Target, TraB: MASTPNSLNPTGPAPKMMPEGSRKVCVLNGSRQLDQVVKGEWMTIKVLPENGLPKGIYQLAEATKPDTGKDGKESAYTGQVLHVDSKAVYQLSGKGIVEHSRSAFADLEAKGDQIVAGRTYTVGYVNGKGTARPGQAASLAQQQQRSASKGGGISL

Starting nanobody, numbered sequentially along the chain: QVQLQESGGGLVQAGGSLRLSCAAAGRTSSLDSVGWFRQAPGKEREFVGTMILLNGATYYADSVKGRFIISRDNAKNTVYLQMNSLKPEDTAVYYCAALEDGVVYSGDADYWGQGTQVTVSS

A model of the two together, with the target as the first chain:
């Protein structure tokens, strides 16, 4: 019996073997899949729209926490949301994945807005508090008008 | 929020069968998995089995594999645990649990039911 070979190496590069319970997001073939290691095997647990995210395999365990300004720093992260959990929002930002507390999106959700994977957000941190807004850093000009102009535009 | 409610527990003779139900209400479309755990008196709660809701794939503890079957009825938002060839050591309170962000497997779950007693007499 001839087996059907993989005509497109459908797993791509072999997934990095991760500890039990590790999760990855695979953006392949027009979809975005959430996989988890269960008893040593990757199991697909959710299939979602690609939503314009770049193709790739994203290991959620490799996400970093944002600099939230505990030392008086201000920081901002801009990029597409990769994945939304009940407690966290994972964003493609710069060269990596940033794991924000979902509370950084609380103002948006309180207004009835949904956090949309694939959509670009800017998440700013001041004194440990994160505030997400849709759009690029330049789109924050509308927010600056609403909260009184102090100047200080932010370039990407 | 999701609320889980187990039912179908009771007294059964060894070798018998029972089917437990886990009815889910609320924002159930957010769930990735539903699983079953049990706790016998004086013992730690133990994993029984889980179902990945995307495709119905199931995974079981070795102690129940081949005897217990998880199934579901999507129209009723209900997951079932069919327990066959019951043994006295299966006596426990059975809990359903659900996880929004992954597979409920190790006892980390977002939602728990209140439990249903299963007693298997010898």
């Amino acid at each position: 019996m001839a087996s059907t070979p993989n005509s497109l190496n459908p797993t791509g590069p072999a997934p990095k073997m991760m500890p039990e319970g590790s999760r990855k997001v695979c953006v392949l073939n027009g979809s975005r899949q959430l996989d988890q290691v269960v008893k040593g095997e990757w199991m697909t647990i959710k299939v979602l729209p690609e939503n314009g995210l770049p193709k790739g395999i994203y290991q959620l365990a490799e996400a970093t926490k944002p600099d939230t300004g505990k030392d008086g720093k201000e920081s901002a992260y801009t990029g597409q949301v990769l994945h939304v959990d009940s407690k966290a929002v994972y964003q493609l930002s710069g060269k990596g994945i940033v794991e924000h507390s979902r509370s950084a999106f609380a103002d948006l959700e309180a207004k009835g807005d949904q956090i949309v994977a694939g959509r670009t957000y800017t998440v700013g941190y001041v004194n440990g508090k994160g505030t997400a807004r849709p759009g690029q850093a330049a789109s924050l000009a509308q927010q600056q008008q609403r909260s009184a102009s102090k100047g200080g535009g932010i370039s990407l | 929020q999701v609320q889980l409610q187990e039912s179908g527990g009771g007294l059964v003779q060894a070798g018998g069968s029972l089917r437990l139900s886990c009815a889910a209400a609320g924002r159930t479309s957010s769930l990735d998995s539903v699983g079953w755990f049990r706790q016998a008196p004086g013992k730690e709660r133990e994993f029984v089995g889980t179902m990945i809701l995307l495709n119905g794939a199931t995974y079981y503890a070795d102690s129940v594999k081949g005897r217990f079957i998880i199934s579901r009825d999507n129209a009723k938002n209900t997951v079932y645990l069919q327990m066959n060839s019951l043994k006295p050591e299966d006596t426990a309170v059975y809990y359903c649990a659900a996880l929004e962000d992954g597979v409920v497997y190790s006892g980390d779950a977002d939602y728990w039911g209140q439990g249903t007693q299963v007693t298997v007499s010898s």

All structures and outcomes here are computed predictions, untested by experiment.

## Mutant 1: position 59

Problem: Describe the predicted binding consequence of p.Tyr59Glu in the starting nanobody, our first reference.

Solution: Improvement. In CDR2, Tyr59 lies against target Val38 and Lys39; Glu59 keeps Val38 but trades Lys39 for Met43. Binder Tyr60 gains a backbone hydrogen bond to target Lys39, while binder Leu54 leaves target Val47. An acid near a lysine plausibly helps, although no salt bridge appears in this model. This mutant becomes the reference.

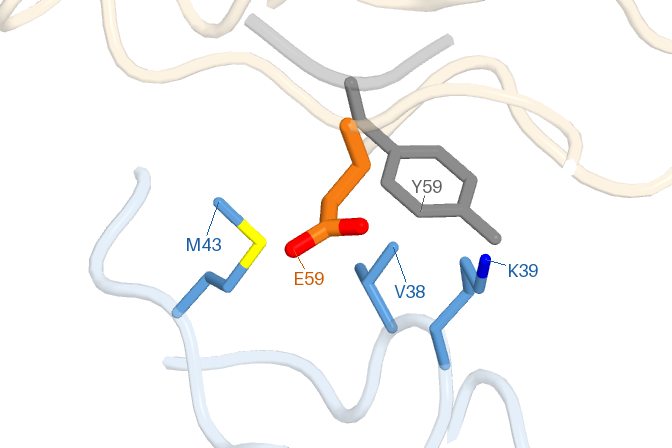
Mutation p.Tyr59Glu, with the old side chain gray, the new one orange and target Val38, Lys39 and Met43 blue. Dashes in these pictures mark polar contacts in a single prediction; the discussion ignores those that don't recur across predictions.

## Mutant 2: position 101

Problem: Would p.Asp101Trp make predicted binding worse or better?

Solution: Far worse. Asp101 in CDR3 sits against the target's Asp85–Ser86 loop, hydrogen-bonding to Ser86, including its backbone, despite the like charge on Asp85. With tryptophan, no reliable binding arrangement emerges. A bulky ring probably cannot replace the small polar group.

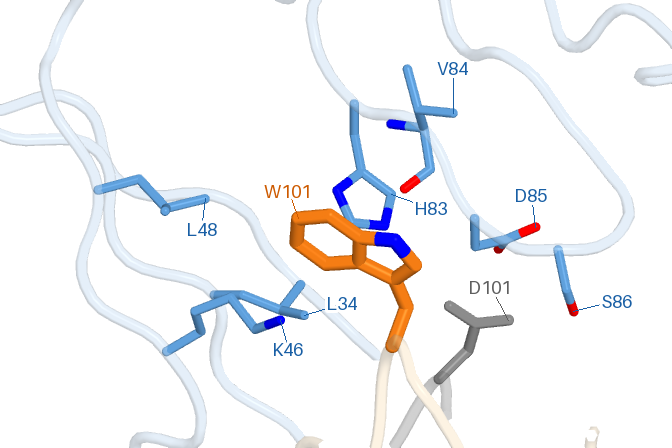
Mutation p.Asp101Trp near target Lys46, Asp85 and Ser86.

## Mutant 3: positions 52 and 54

Problem: For modelled binding, is p.Ile52Leu + p.Leu54Phe an improvement or a regression over the reference?

Solution: An improvement. In CDR2, residue 52 shifts from target Met43 to Ile45, and residue 54 narrows its contact from target Thr44, Ile45 and Lys46 to Ile45 alone. Binder Glu59 gains a salt bridge to target Lys39 and binder Glu100 a hydrogen bond to target Ser86, while binder Asp32 loses packing against target Lys46. The benefit may be indirect, and neither mutation can be credited alone. Both enter the reference.

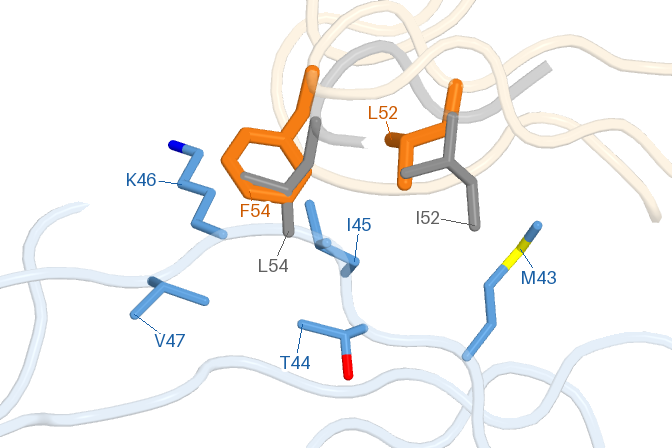
Mutations p.Ile52Leu + p.Leu54Phe beside the target strand from Met43 to Val47.

## Mutant 4: positions 52 and 58

Problem: Briefly describe the predicted binding consequence of p.Leu52Tyr + p.Thr58Arg.

Solution: A large decline. Tyr52 reaches target Met43 as well as Ile45, but Arg58 loses threonine's glancing contact with Met43, and binder Val103 also leaves that methionine. Crowding by the larger side chains is possible, though their effects cannot be separated.

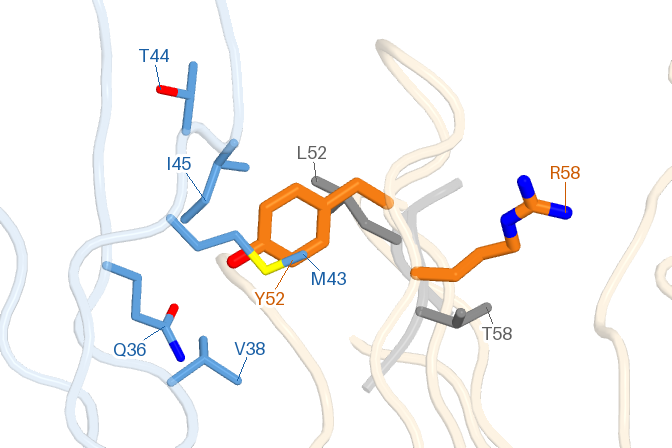
Mutations p.Leu52Tyr + p.Thr58Arg near target Met43 and Ile45.

## Mutant 5: position 101

Problem: Would p.Asp101Tyr be expected to weaken or strengthen binding?

Solution: Weaken it greatly. Tyr101 rests on target Val84, Asp85 and Ser86 and makes a backbone hydrogen bond to target Arg23. However, both binder residues 100 and 101 lose their hydrogen bonding to Ser86. Extra packing and relief from charge repulsion apparently do not compensate.

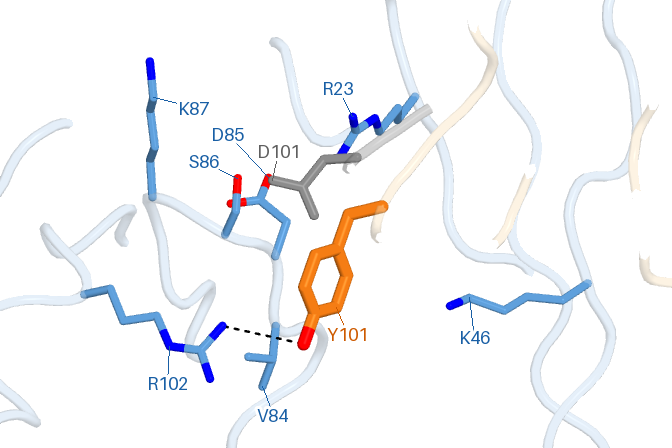
Mutation p.Asp101Tyr with target Arg23, Val84, Asp85 and Ser86.

## Mutant 6: position 105

Problem: Is p.Tyr105Leu a predicted improvement or regression in binding?

Solution: A regression. Tyr105 in CDR3 spans target Glu20, Val38 and Lys39, whereas leucine reaches only Val38. Binder Val103 also loses target Met43. The long ring with its polar tip seems better suited to this partly greasy, partly charged surface.

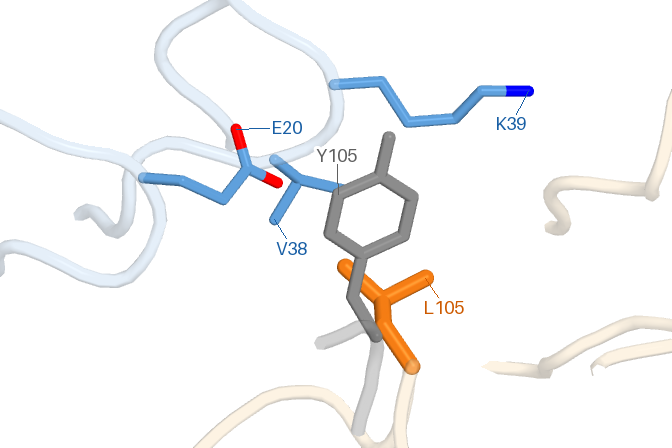
Mutation p.Tyr105Leu with target Glu20, Val38 and Lys39.

## Mutant 7: position 100

Problem: What is the computed effect of p.Glu100Asp on binding?

Solution: None. The shorter acid in CDR3 still touches target Ser86 but no longer hydrogen-bonds to it. Binder residues 52, 59 and 103 also shed some packing. The hydrogen bond from position 100 appears dispensable, and the reference stays unchanged.

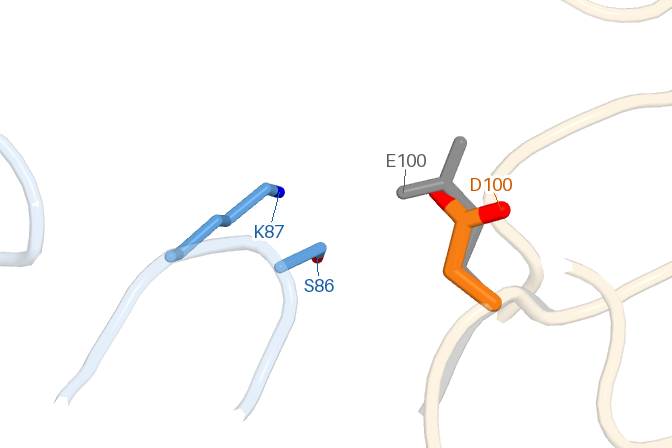
Mutation p.Glu100Asp beside target Ser86 and Lys87.

## Mutant 8: position 110

Problem: Would p.Asp110Leu make modelled binding worse or better?

Solution: Worse. Asp110 in CDR3 forms a salt bridge with target Lys87, while uncharged leucine finds no lasting partner. Binder Glu100 loses its hydrogen bond to target Ser86, and binder Glu59 and Val103 lose packing, so the cost may extend beyond the charge pair.

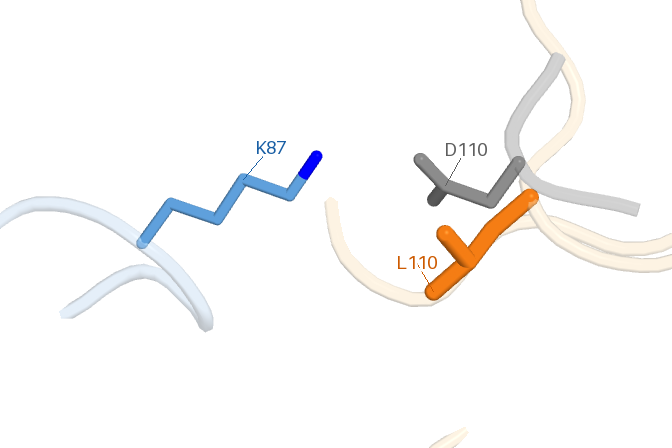
Mutation p.Asp110Leu near target Lys87.

## Mutant 9: position 52

Problem: In predicted binding, is p.Leu52Thr an improvement or a regression over the reference?

Solution: An improvement. Leu52 lies on target Ile45, and the smaller threonine settles on Met43 instead. Binder Val103 leaves Met43, and the salt bridge from binder Asp110 to target Lys87 disappears, so that bridge seems not to be essential. A compact residue may fit more easily, but the contacts do not clearly explain the gain. This mutant becomes the reference.

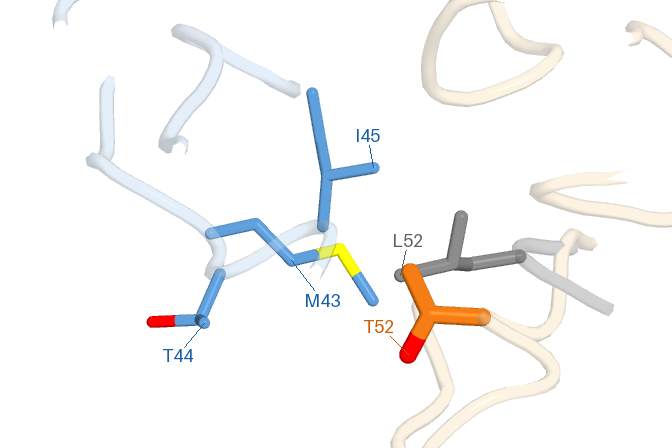
Mutation p.Leu52Thr beside target Met43, Thr44 and Ile45.

## Mutant 10: position 100

Problem: Describe the predicted binding consequence of p.Glu100Arg.

Solution: None. Glu100 only grazes target Ser86 in the current reference. Arginine packs against it but brings positive charge near target Lys87. These effects may cancel, or the position may simply matter little. The reference keeps glutamate.

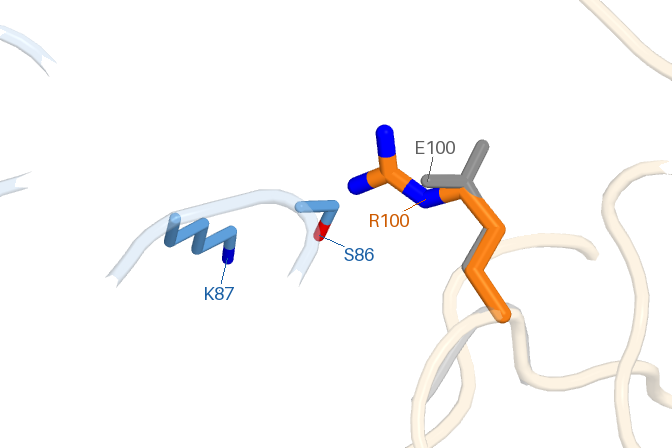
Mutation p.Glu100Arg beside target Ser86 and Lys87.

## Mutant 11: position 101

Problem: Would p.Asp101Arg be expected to make binding worse or better?

Solution: Far worse. Arginine could in principle pair with target Asp85, yet the model cannot place this mutant with confidence. Aspartate's short reach and hydrogen bonds to target Ser86 probably count for more, and the target's basic Lys46 and Lys87 are also nearby.

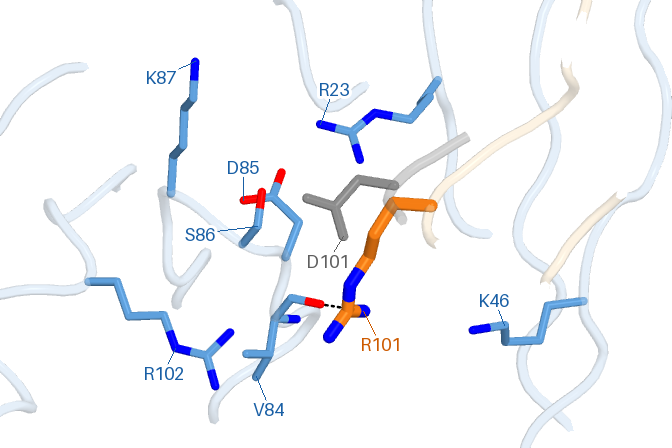
Mutation p.Asp101Arg among target Lys46, Asp85, Ser86 and Lys87.

## Mutant 12: position 32

Problem: Does p.Asp32Gly improve on the reference in modelled binding, or regress?

Solution: It regresses. Asp32 in CDR1 rests on target Ile45 and forms a salt bridge with Lys46; glycine only brushes them. Binder Phe54 loses both residues too. New backbone hydrogen bonds to Lys46 from binder Ser30 and Glu100 apparently cannot replace the charge pair and packing.

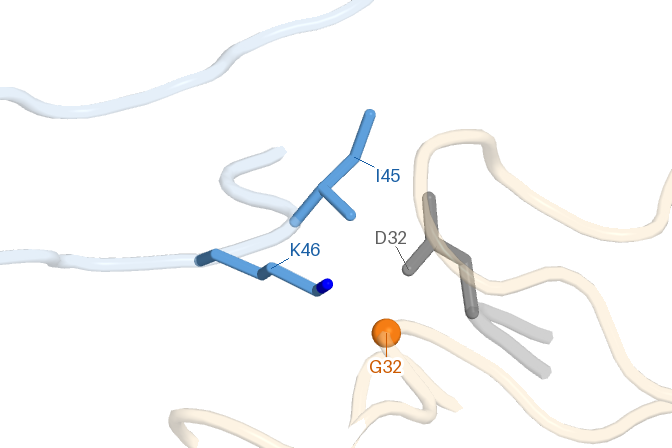
Mutation p.Asp32Gly with target Ile45 and Lys46.

## Mutant 13: position 102

Problem: Give the computed binding consequence of p.Gly102Ala.

Solution: Decline. Both residues make only faint contact with target Gln36 and Ile45, so the telling change is next door in CDR3. Binder Asp101 gives up its hydrogen bonds to target Ser86 for a salt bridge with Lys46 and a backbone hydrogen bond to Arg23. Glycine's flexibility may be what lets the loop aim Asp101 at Ser86.

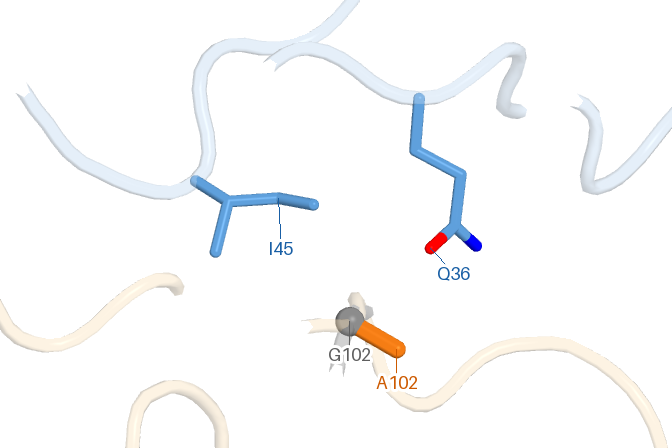
Mutation p.Gly102Ala near target Gln36 and Ile45.

## Mutant 14: positions 100 and 101

Problem: Would p.Glu100Asn + p.Asp101Phe make predicted binding worse or better?

Solution: Far worse. Asn100 loses glutamate's light touch on target Ser86. Phe101 contacts target Asp85 and makes a backbone hydrogen bond to Arg23, but abandons Ser86. The earlier single mutants point to position 101 as the likelier cause, though this pair cannot prove it.

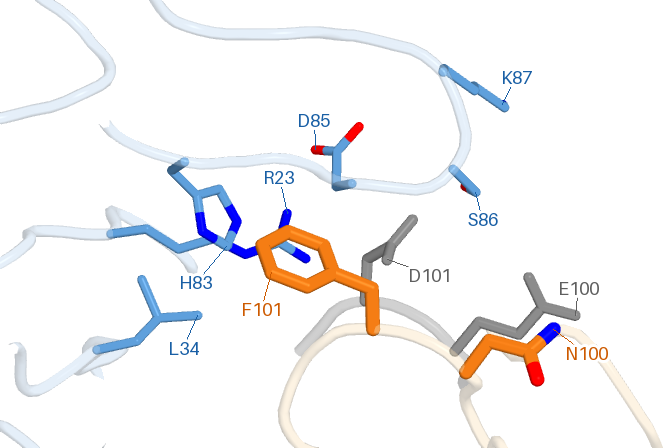
Mutations p.Glu100Asn + p.Asp101Phe near target Arg23, Asp85 and Ser86.

## Mutant 15: position 54

Problem: For expected binding, is p.Phe54Ile an improvement or a regression?

Solution: A large regression. In this reference, Phe54 covers the target strand from Thr44 to Val47, while isoleucine reaches only Thr44 and Ile45. Binder Glu59 loses its salt bridge to target Lys39 and approaches the like-charged target Glu41, and binder Tyr60 loses its backbone hydrogen bond to Lys39. The broad ring may help seat CDR2 as a whole.

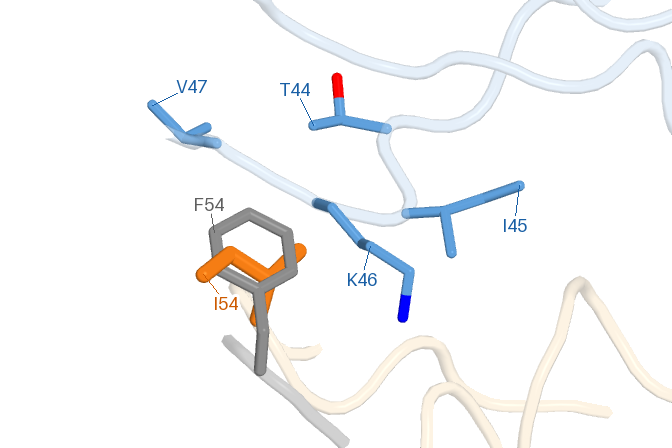
Mutation p.Phe54Ile along target Thr44, Ile45, Lys46 and Val47.

## Mutant 16: position 27

Problem: How does p.Arg27Met change predicted binding?

Solution: Negligibly. Neither side chain at this CDR1 position keeps a stable contact with the target, which probably explains why removing the charge matters so little. The mutation is not retained.

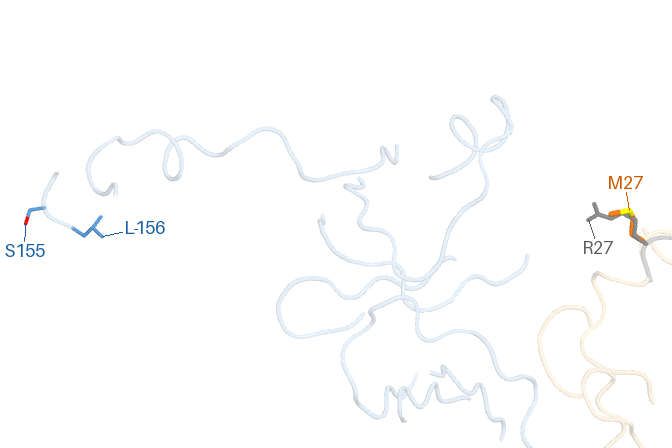
Mutation p.Arg27Met with target Ser155 and Leu156.

## Mutant 17: position 57

Problem: Would p.Ala57Gly make modelled binding worse or better?

Solution: Neither. Alanine and glycine at this CDR2 position both just skim target Met43, so the methyl group seems to add little. The reference stands.

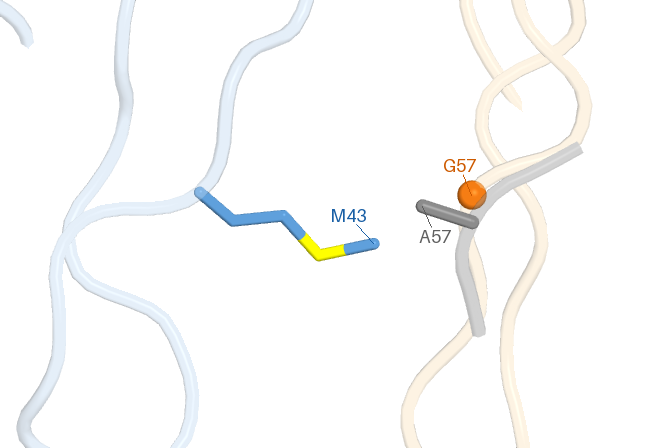
Mutation p.Ala57Gly beside target Met43.

## What the predictions favor

The best design is mutant 9, carrying p.Ile52Thr + p.Leu54Phe + p.Tyr59Glu relative to the start. Its interface is modelled with confidence, and its predicted binding is far better than the starting nanobody's.

Final sequence: QVQLQESGGGLVQAGGSLRLSCAAAGRTSSLDSVGWFRQAPGKEREFVGTMTLFNGATEYADSVKGRFIISRDNAKNTVYLQMNSLKPEDTAVYYCAALEDGVVYSGDADYWGQGTQVTVSS

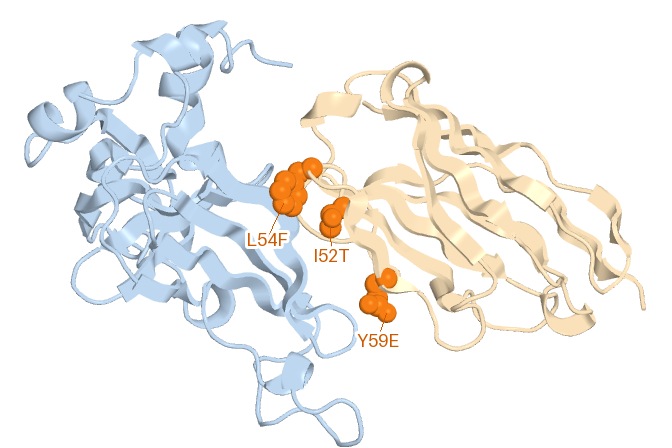
The final complex, with the target pale blue, the binder pale orange and side chains that differ from the start as orange spheres.

Along the target's Met43–Val47 strand, the predictions favor a compact threonine at binder position 52, a broad phenylalanine at 54 and an aspartate at 32 to pair with target Lys46. Around target Lys39 they favor acidic partners: binder Glu59 and framework Asp62 both form salt bridges to it, supported by the backbone of binder Tyr60.

In CDR3, they favor Asp101 hydrogen-bonded to target Ser86, with a flexible Gly102 beside it and Tyr105 spanning target Glu20, Val38 and Lys39. Binder Val103 contacts target Gln36, Val38 and Ile45, although no substitution tests its importance. Binder positions 27, 57 and 100 tolerate the single changes tried.

Above all, the predictions argue against aromatic residues or arginine at binder position 101, and against isoleucine at 54. They also disfavor pairing Tyr52 with Arg58, removing the acid at 32, enlarging Gly102, and placing leucine at 105 or 110.